# Minibinder mutations against Methanocaldococcus ferredoxin

Target, ferredoxin from Methanocaldococcus: MSEDLPIIGKDALGRVIKDWSKKPWWGIDRKKIEWYPKINYDKCIGCGLCFITCANRVVFDWDKEKKKPVVARPYNCVVACTTCKKLCPVDALEFPDKEYMQKIIKENKLLAKAKEILKNHNLI

Starting minibinder: GKKEVKKKAKILVKIVKEIKDEDKVHFLFKLIADELLKKGKIELLKEVFRESIKNQDDESIRIRLGSAMLDFPEISDEFKDKQLKEALNQ

Computed backbone of the complex, before any changes:
């Protein structure tokens, strides 16, 4: 599954960087979904938590000169994930609103697809 | 009861292992959580998160489960912290 994605490098922490933009999200081209963090640099204090904690998808790089994170691989972000925002001590990370995701879910009938999976496993 | 809760959590853990897709796991857990909260079943939801993370060998999937949990303010920060430590192989 993820082992088929191209490896595009290693970061300064030795983490393997894969190109997750090549993996469709529920069959939808990942690049058609504009879900990724944006950094408000007026708020950012350079604590590095987002860079450190996003270890599997490696969305961030570290700018050594400015001592702040950079969103280097926006399409590596997991759609609907806000972990970095929830952990940021100054709430400097911004994501699209709920209405954006509701539109994507509705247009692609994802609620029905998800409920079918749950029914097929006797969870509903 | 408590026996029924553990049975449902084990079924869900099995499905998560079979899916092996972080994106689908993340979405499905948030959907399940929303439905349980609408039914007022917060203690069942907490147990499902705890058992699913505890019994998952795949670190990336454990992290996805922990991440999904963070979206639910109905779950205490103390519980979240404990489960995130477990998800990170504590």
């Amino acid at each position: 599954m993820s082992e088929d994605l191209p490896i595009i490098g290693k970061d300064a922490l030795g983490r393997v960087i894969k190109d997750w933009s090549k993996k469709p999200w529920w069959g939808i081209d990942r690049k058609k979904i504009e879900w990724y963090p944006k950094i408000n640099y007026d708020k950012c204090i350079g604590c590095g938590l987002c860079f450190i904690t996003c270890a599997n998808r490696v969305v961030f790089d570290w700018d050594k000169e400015k001592k702040k994170p950079v969103v280097a691989r926006p399409y590596n972000c997991v759609v609907a994930c806000t972990t970095c925002k929830k952990l940021c001590p100054v709430d400097a990370l911004e994501f699209p609103d709920k209405e954006y995701m509701q539109k994507i879910i509705k247009e692609n009938k994802l609620l029905a697809k998800a409920k079918e999976i749950l029914k097929n496993h006797n969870l509903i | 009861g408590k026996k029924e809760v553990k049975k449902k959590a084990k079924i869900l853990v099995k499905i998560v292992k079979e899916i092996k897709d972080e994106d689908k796991v993340h979405f499905l857990f948030k959907l399940i959580a929303d439905e349980l909260l609408k039914k007022g079943k917060i203690e069942l939801l907490k147990e499902v998160f705890r058992e699913s993370i505890k019994n998952q060998d795949d670190e990336s999937i454990r992290i996805r489960l922990g991440s999904a949990m963070l979206d639910f303010p109905e779950i205490s920060d103390e519980f979240k912290d404990k489960q995130l430590k477990e998800a990170l192989n504590q």

All structures and binding changes described here came from a model's prediction of each interface, and none was measured.

1. The binder mutations I15→M, D23→K and L70→Y together brought a large predicted loss. I15 had rested against target L123, and L70 against target T83, while D23 had formed salt bridges with target K23 and R57. A lysine there would face like charges, a plausible cause, but the model could not place the mutant reliably.

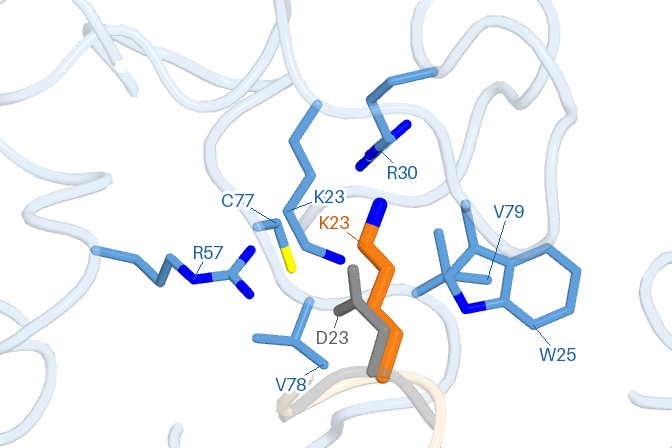
D23→K, overlaid on the earlier pose near target K23, W25 and R57, with the old side chain gray, the new one orange and target residues blue. Only one of the repeated predictions is pictured each time, with dashes for its possible hydrogen bonds; a bond that most other predictions lack is treated as absent in the text.

2. With L12→Y in helix 1, the binder was more likely to bind, by the model. The leucine had made no consistent contact, whereas the larger tyrosine reached target L123, probably burying more of that nonpolar side chain. This mutant became the best design so far.

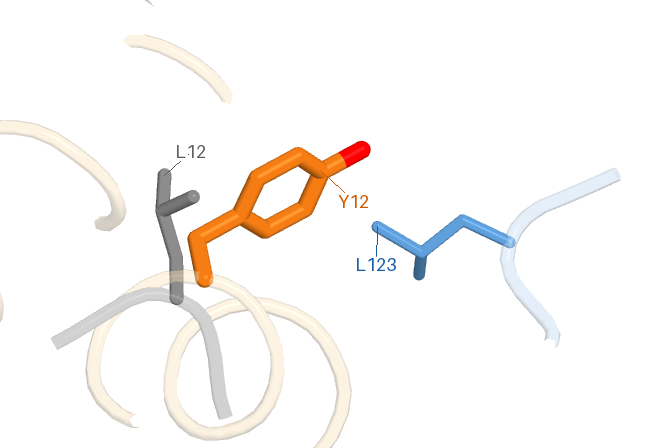
L12→Y beside target L123.

3. Predicted affinity decreased sharply with I11→K, K24→E, R64→N and I75→V. Binder K11 still touched target L123, E24 added a hydrogen bond to the backbone of target W26, and position 75 stayed clear of the target. The shorter N64 only grazed target V78, where arginine had packed, but so modest a change did not clearly explain the drop.

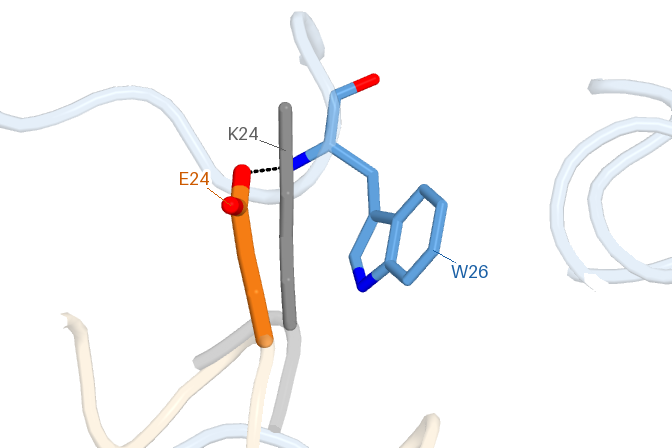
K24→E beside target W26.

4. Q83→R in helix 5 left predicted binding essentially unchanged. Neither side chain had a lasting contact with the target, so the added charge apparently had nothing to act on. The mutation was not kept.

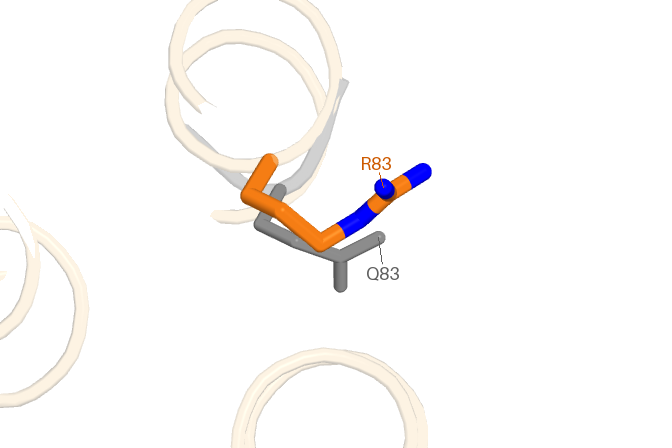
Q83→R, with no target residue near enough to draw.

5. Combining D23→E, F27→L and S60→K was predicted to be severely damaging, and no dependable complex emerged. Binder F27 had lain among target W25, W26, I105 and L110, a hydrophobic patch that leucine might fill less well. The mutant also lengthened the salt-bridging acid at 23 and put a positive charge near target N56, so the cause remained open.

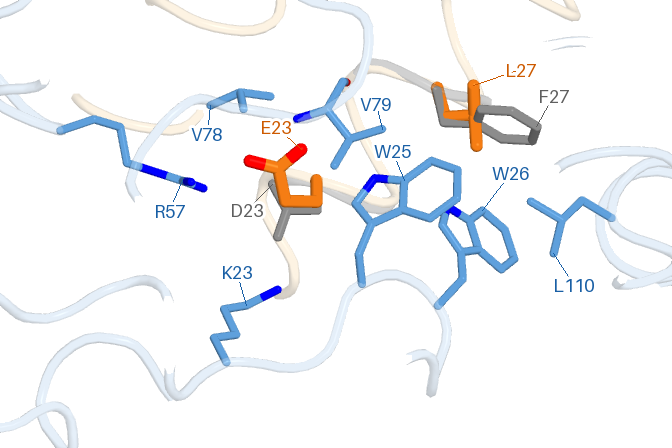
D23→E and F27→L, overlaid on the earlier pose near target K23, W25, W26, R57 and L110.

6. K24→E, L28→I and L84→I produced a predicted gain, and all were carried forward. In helix 2, E24 kept the contact with target W26 and picked up I117, while I28 held target A114 but let go of I117. In helix 5, I84 met target L49 and L87, which the leucine had not steadily reached. Binder F27 also gained target L111, and binder K80 hydrogen-bonded to the backbone of target K86, although I11 and Y12 lost target L123. Broader hydrophobic packing may have helped, but no single mutation could be credited.

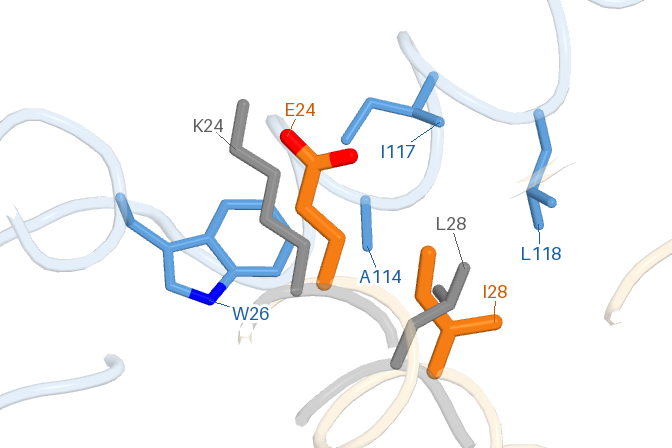
L28→I and K24→E among target W26, A114, I117 and L118.

7. The mutant carrying D23→S, E24→R and K30→E was far less likely to bind, by the model, which found no convincing pose. Serine could not replace the salt bridge from binder D23 to target K23. The charge reversals altered E24, next to target W26 and I117, and K30, whose hydrogen bond to the backbone of target A80 a glutamate was unlikely to reproduce. Any of these could have contributed.

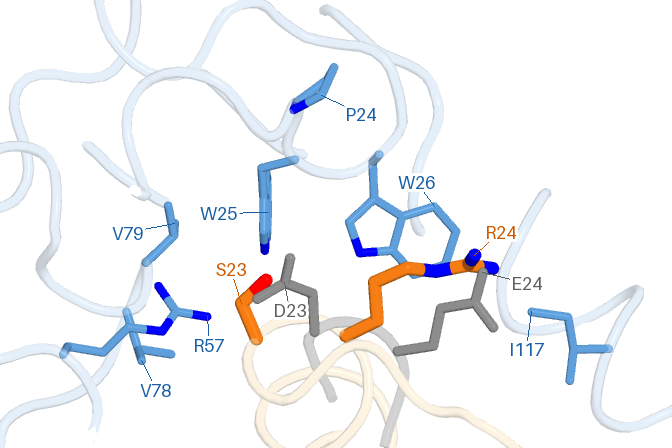
D23→S and E24→R near target W25, W26, R57 and I117.

8. A steep predicted loss followed S67→E, K80→Y and Q83→Y. Binder S67 had hydrogen-bonded to target T83, and K80 to the backbone of target K86, while K80 and Q83 both lay against target L87. Larger side chains might have crowded this helical surface, although the mutant's placement was too uncertain to tell.

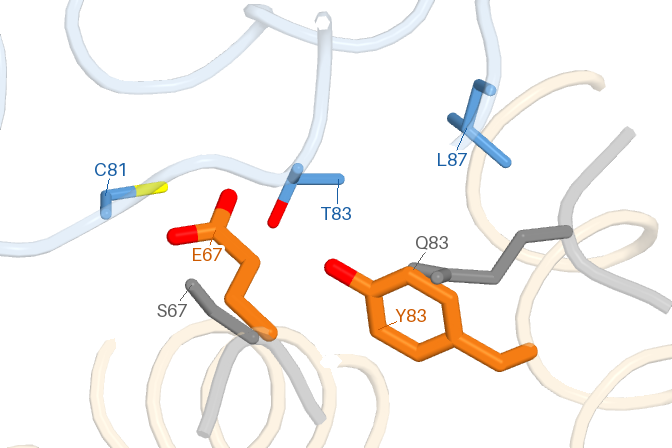
S67→E and Q83→Y near target C81, T83 and L87.

9. D21→E, D71→Y and K80→Q were predicted to be highly damaging, again without a trustworthy pose. Binder D21 had paired with target K23, and D71 had combined a hydrogen bond to target T82 with a salt bridge to K86. Tyrosine removed the charge needed for that bridge, a possible cause, but the mutant also replaced K80, another partner of target K86.

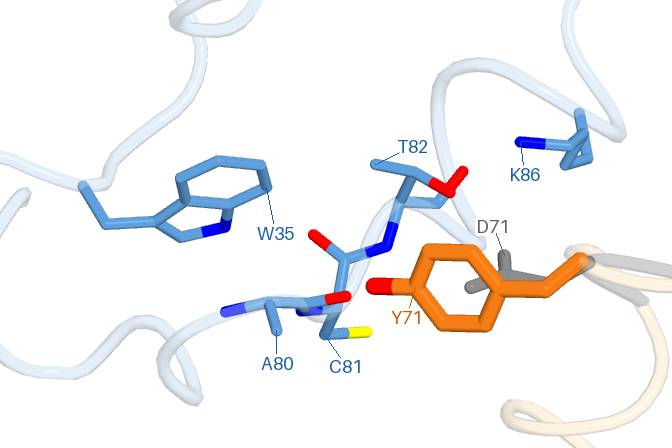
D71→Y, overlaid on the earlier pose near target T82 and K86.

10. Predicted affinity increased with I15→V, H26→F, S60→E and Q83→R, making this the best design so far. Binder F26 added target V78 to the histidine's contacts with A80 and C81, as suits a nonpolar ring on a largely nonpolar loop. Where serine had only brushed target N56, E60 hydrogen-bonded to it, formed a salt bridge with R57 and lay against W20. V15 stayed on target L123, R83 touched the target only lightly, and binder K30 lost its hydrogen bond to target A80. F26 and E60 seemed the likeliest contributors, though neither was tested alone.

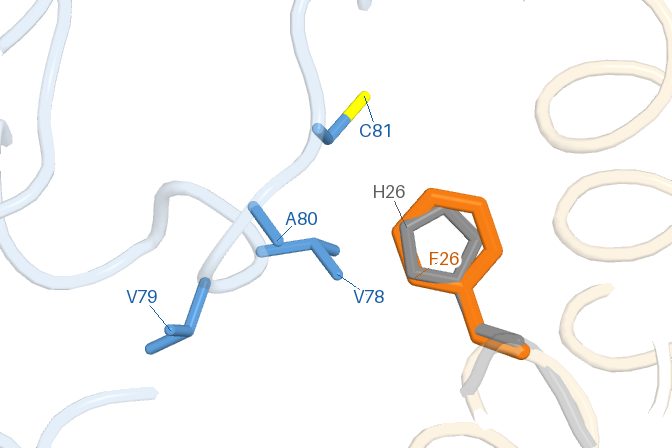
H26→F beside target V78, V79, A80 and C81.

11. L31→V, E59→F and R64→N caused a large predicted loss, and the binder shifted on the target. F59 lay against target T53, giving up the glutamate's hydrogen bond to N56, and N64 traded target V78 for a hydrogen bond to T83. Binder E22 also lost its salt bridge to target K23. V31 touched target A114 and L118 as well as L111, but the new contacts evidently did not compensate.

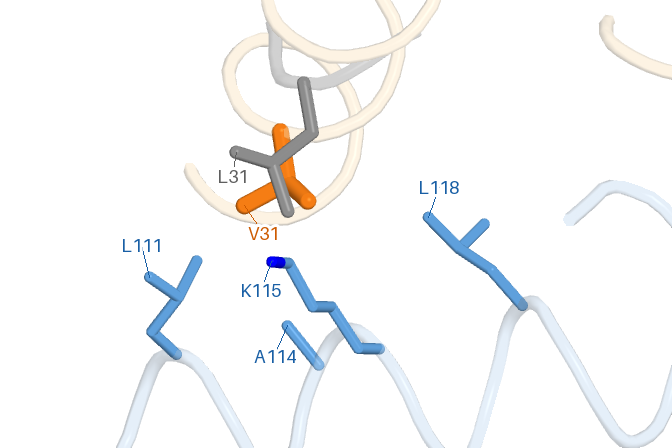
L31→V among target L111, A114, K115 and L118.

12. I11→K, R64→N and K82→I were predicted to be tolerated, with no real gain, and were not kept. Binder K11 reached target L123, N64 remained on target V78, and position 82 made no steady contact. Elsewhere, binder D23 gained a salt bridge to target R57 while E24 lost target I117, so the changes may have roughly cancelled.

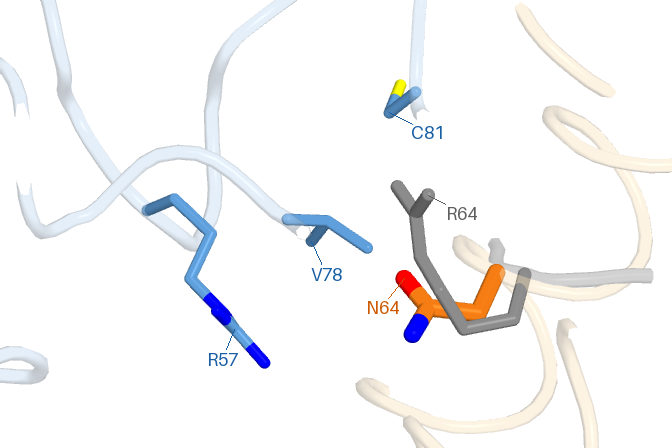
R64→N near target R57, V78 and C81.

13. With I11→K, E59→F and R64→N, predicted affinity decreased greatly. As in mutant 11, the pose moved, with F59 on target T53 and N64 bonded to target T83, while K11 only skimmed target N122 and L123. Since I11→K and R64→N had been tolerated in mutant 12, suspicion fell on replacing a polar partner of target N56 with a bulky ring, though E59→F was never tried alone.

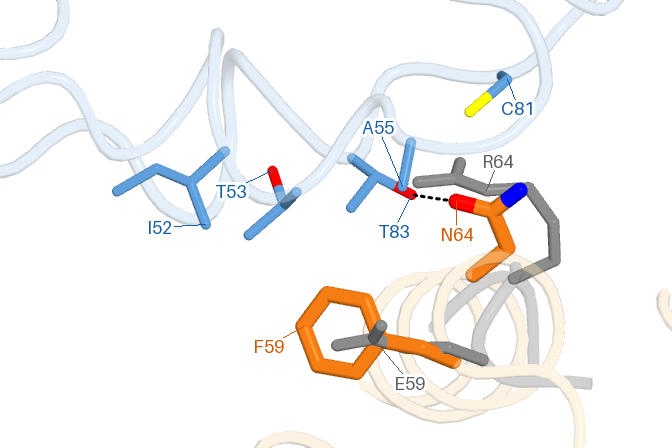
E59→F and R64→N near target I52, T53 and T83, with the old binder overlaid on the new pose.

14. R64→N by itself made the binder less likely to bind, by the model. Asparagine still met target V78, while binder K80 lost its packing against target K86 and E22 gained target W20. Arginine's longer chain may have covered the valine better, although the contacts did not settle this. Mutant 12 suggested that other mutations could offset the cost.

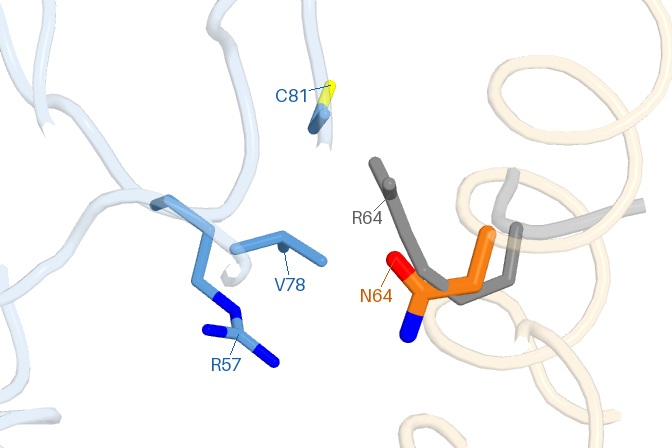
R64→N beside target V78, with R57 and C81 nearby.

15. E18→D, F26→G, R64→K and R83→A led to a heavy predicted loss and left the binder's position unresolved. Glycine removed the ring that had covered target V78, A80 and C81, and could also have weakened helix 2. That was the most drastic change, but the mutant also shortened E18, which had touched target H121, and R64, another partner of target V78.

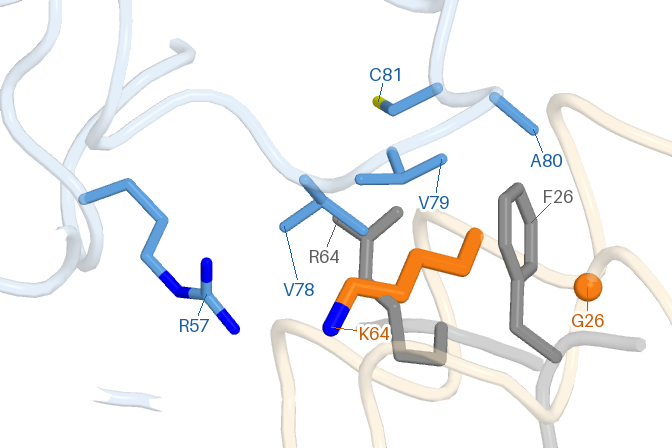
F26→G and R64→K near target R57, V78, A80 and C81.

16. The model rated the mutant with D23→F, F27→V and L88→F far less likely to bind and offered no reliable pose. It lacked the acid that had paired with target K23, and valine was probably too small to span target W26, I105, L110, L111 and A114 as F27 had. The effect of enlarging binder L88, next to target I52, could not be separated from these.

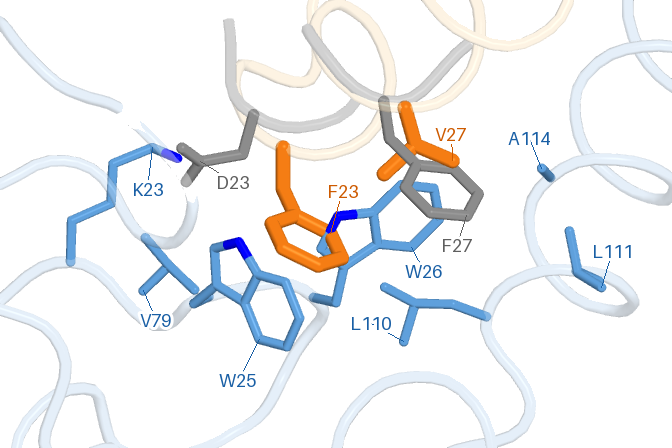
D23→F and F27→V, overlaid on the earlier pose near target K23, W25, W26, L110 and L111.

17. V15→N, E22→P and D23→E were predicted to be very damaging, with no credible complex. Asparagine put a polar group where valine had met target L123. Proline removed E22's salt bridges to target K23 and R57 and constrained the start of helix 2. Glutamate at 23 kept the charge, but as in mutant 5, its own effect was unknown.

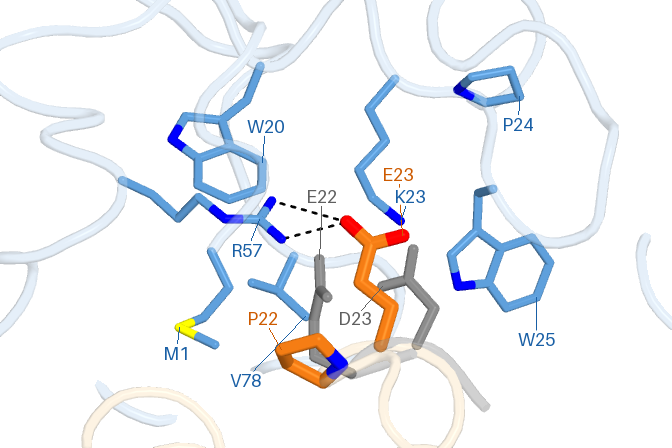
D23→E and E22→P near target W20, K23, W25 and R57.

18. V16→I in helix 1 gave a predicted loss. Neither side chain steadily touched the target, yet binder E59 lost its hydrogen bond to target N56 and K80 slipped off target K86, while Y12 and I28 gained target L123 and L118, respectively. The extra methyl group may have acted indirectly, through the binder's own packing.

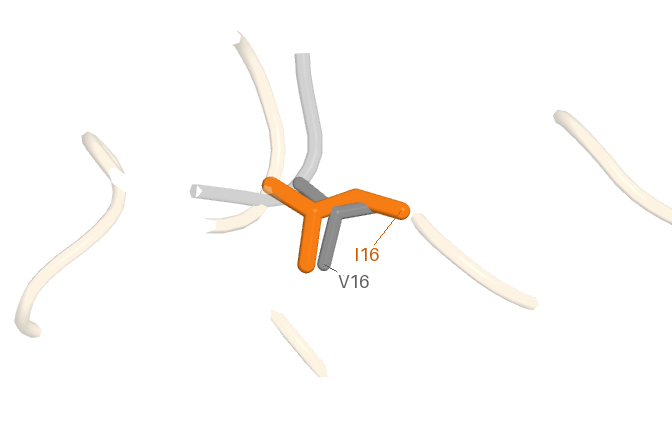
V16→I, with no target residue within drawing range.

Mutant 10 was the best design overall, with a confidently modelled interface and a large predicted gain over the start. It carried L12→Y, I15→V, K24→E, H26→F, L28→I, S60→E, Q83→R and L84→I.

Final minibinder: GKKEVKKKAKIYVKVVKEIKDEDEVFFIFKLIADELLKKGKIELLKEVFRESIKNQDDEEIRIRLGSAMLDFPEISDEFKDKRIKEALNQ

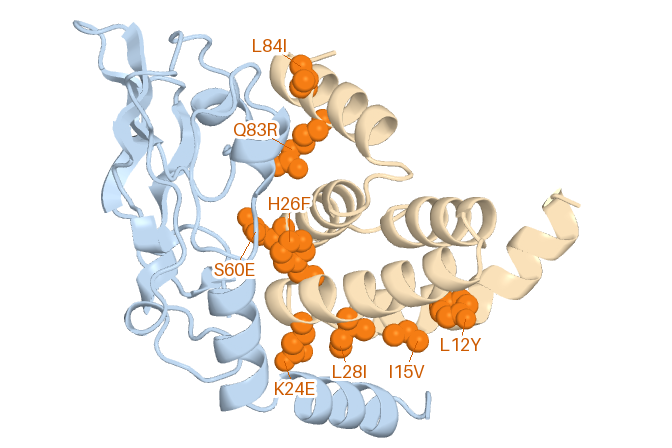
The final complex, with the target pale blue, the binder pale orange and side chains that differ from the start as orange spheres.

The predictions favored a hydrophobic face on helix 2, with binder F26 on the target's V78–C81 loop, F27 among target W26, I105, L110, L111 and A114, and I28 and L31 alongside. Aliphatic residues extended it, with binder V15 on target L123, and I84 and L88 on target L49, L87 and I52. The favored polar contacts were acids at binder positions 21–23 and 60 facing target K23 and R57, E59 and E60 at target N56, a small hydroxyl at 67 for target T83, and D71 for target K86. Arginine was preferred to asparagine at 64.

The predictions argued against replacing D23, shrinking F26 or F27, placing aromatic rings at 59 or 71, and enlarging V16. Apart from the single mutations at 16 and 64, these cautions came from combined mutations, so they point to sensitive regions more firmly than to individual residues.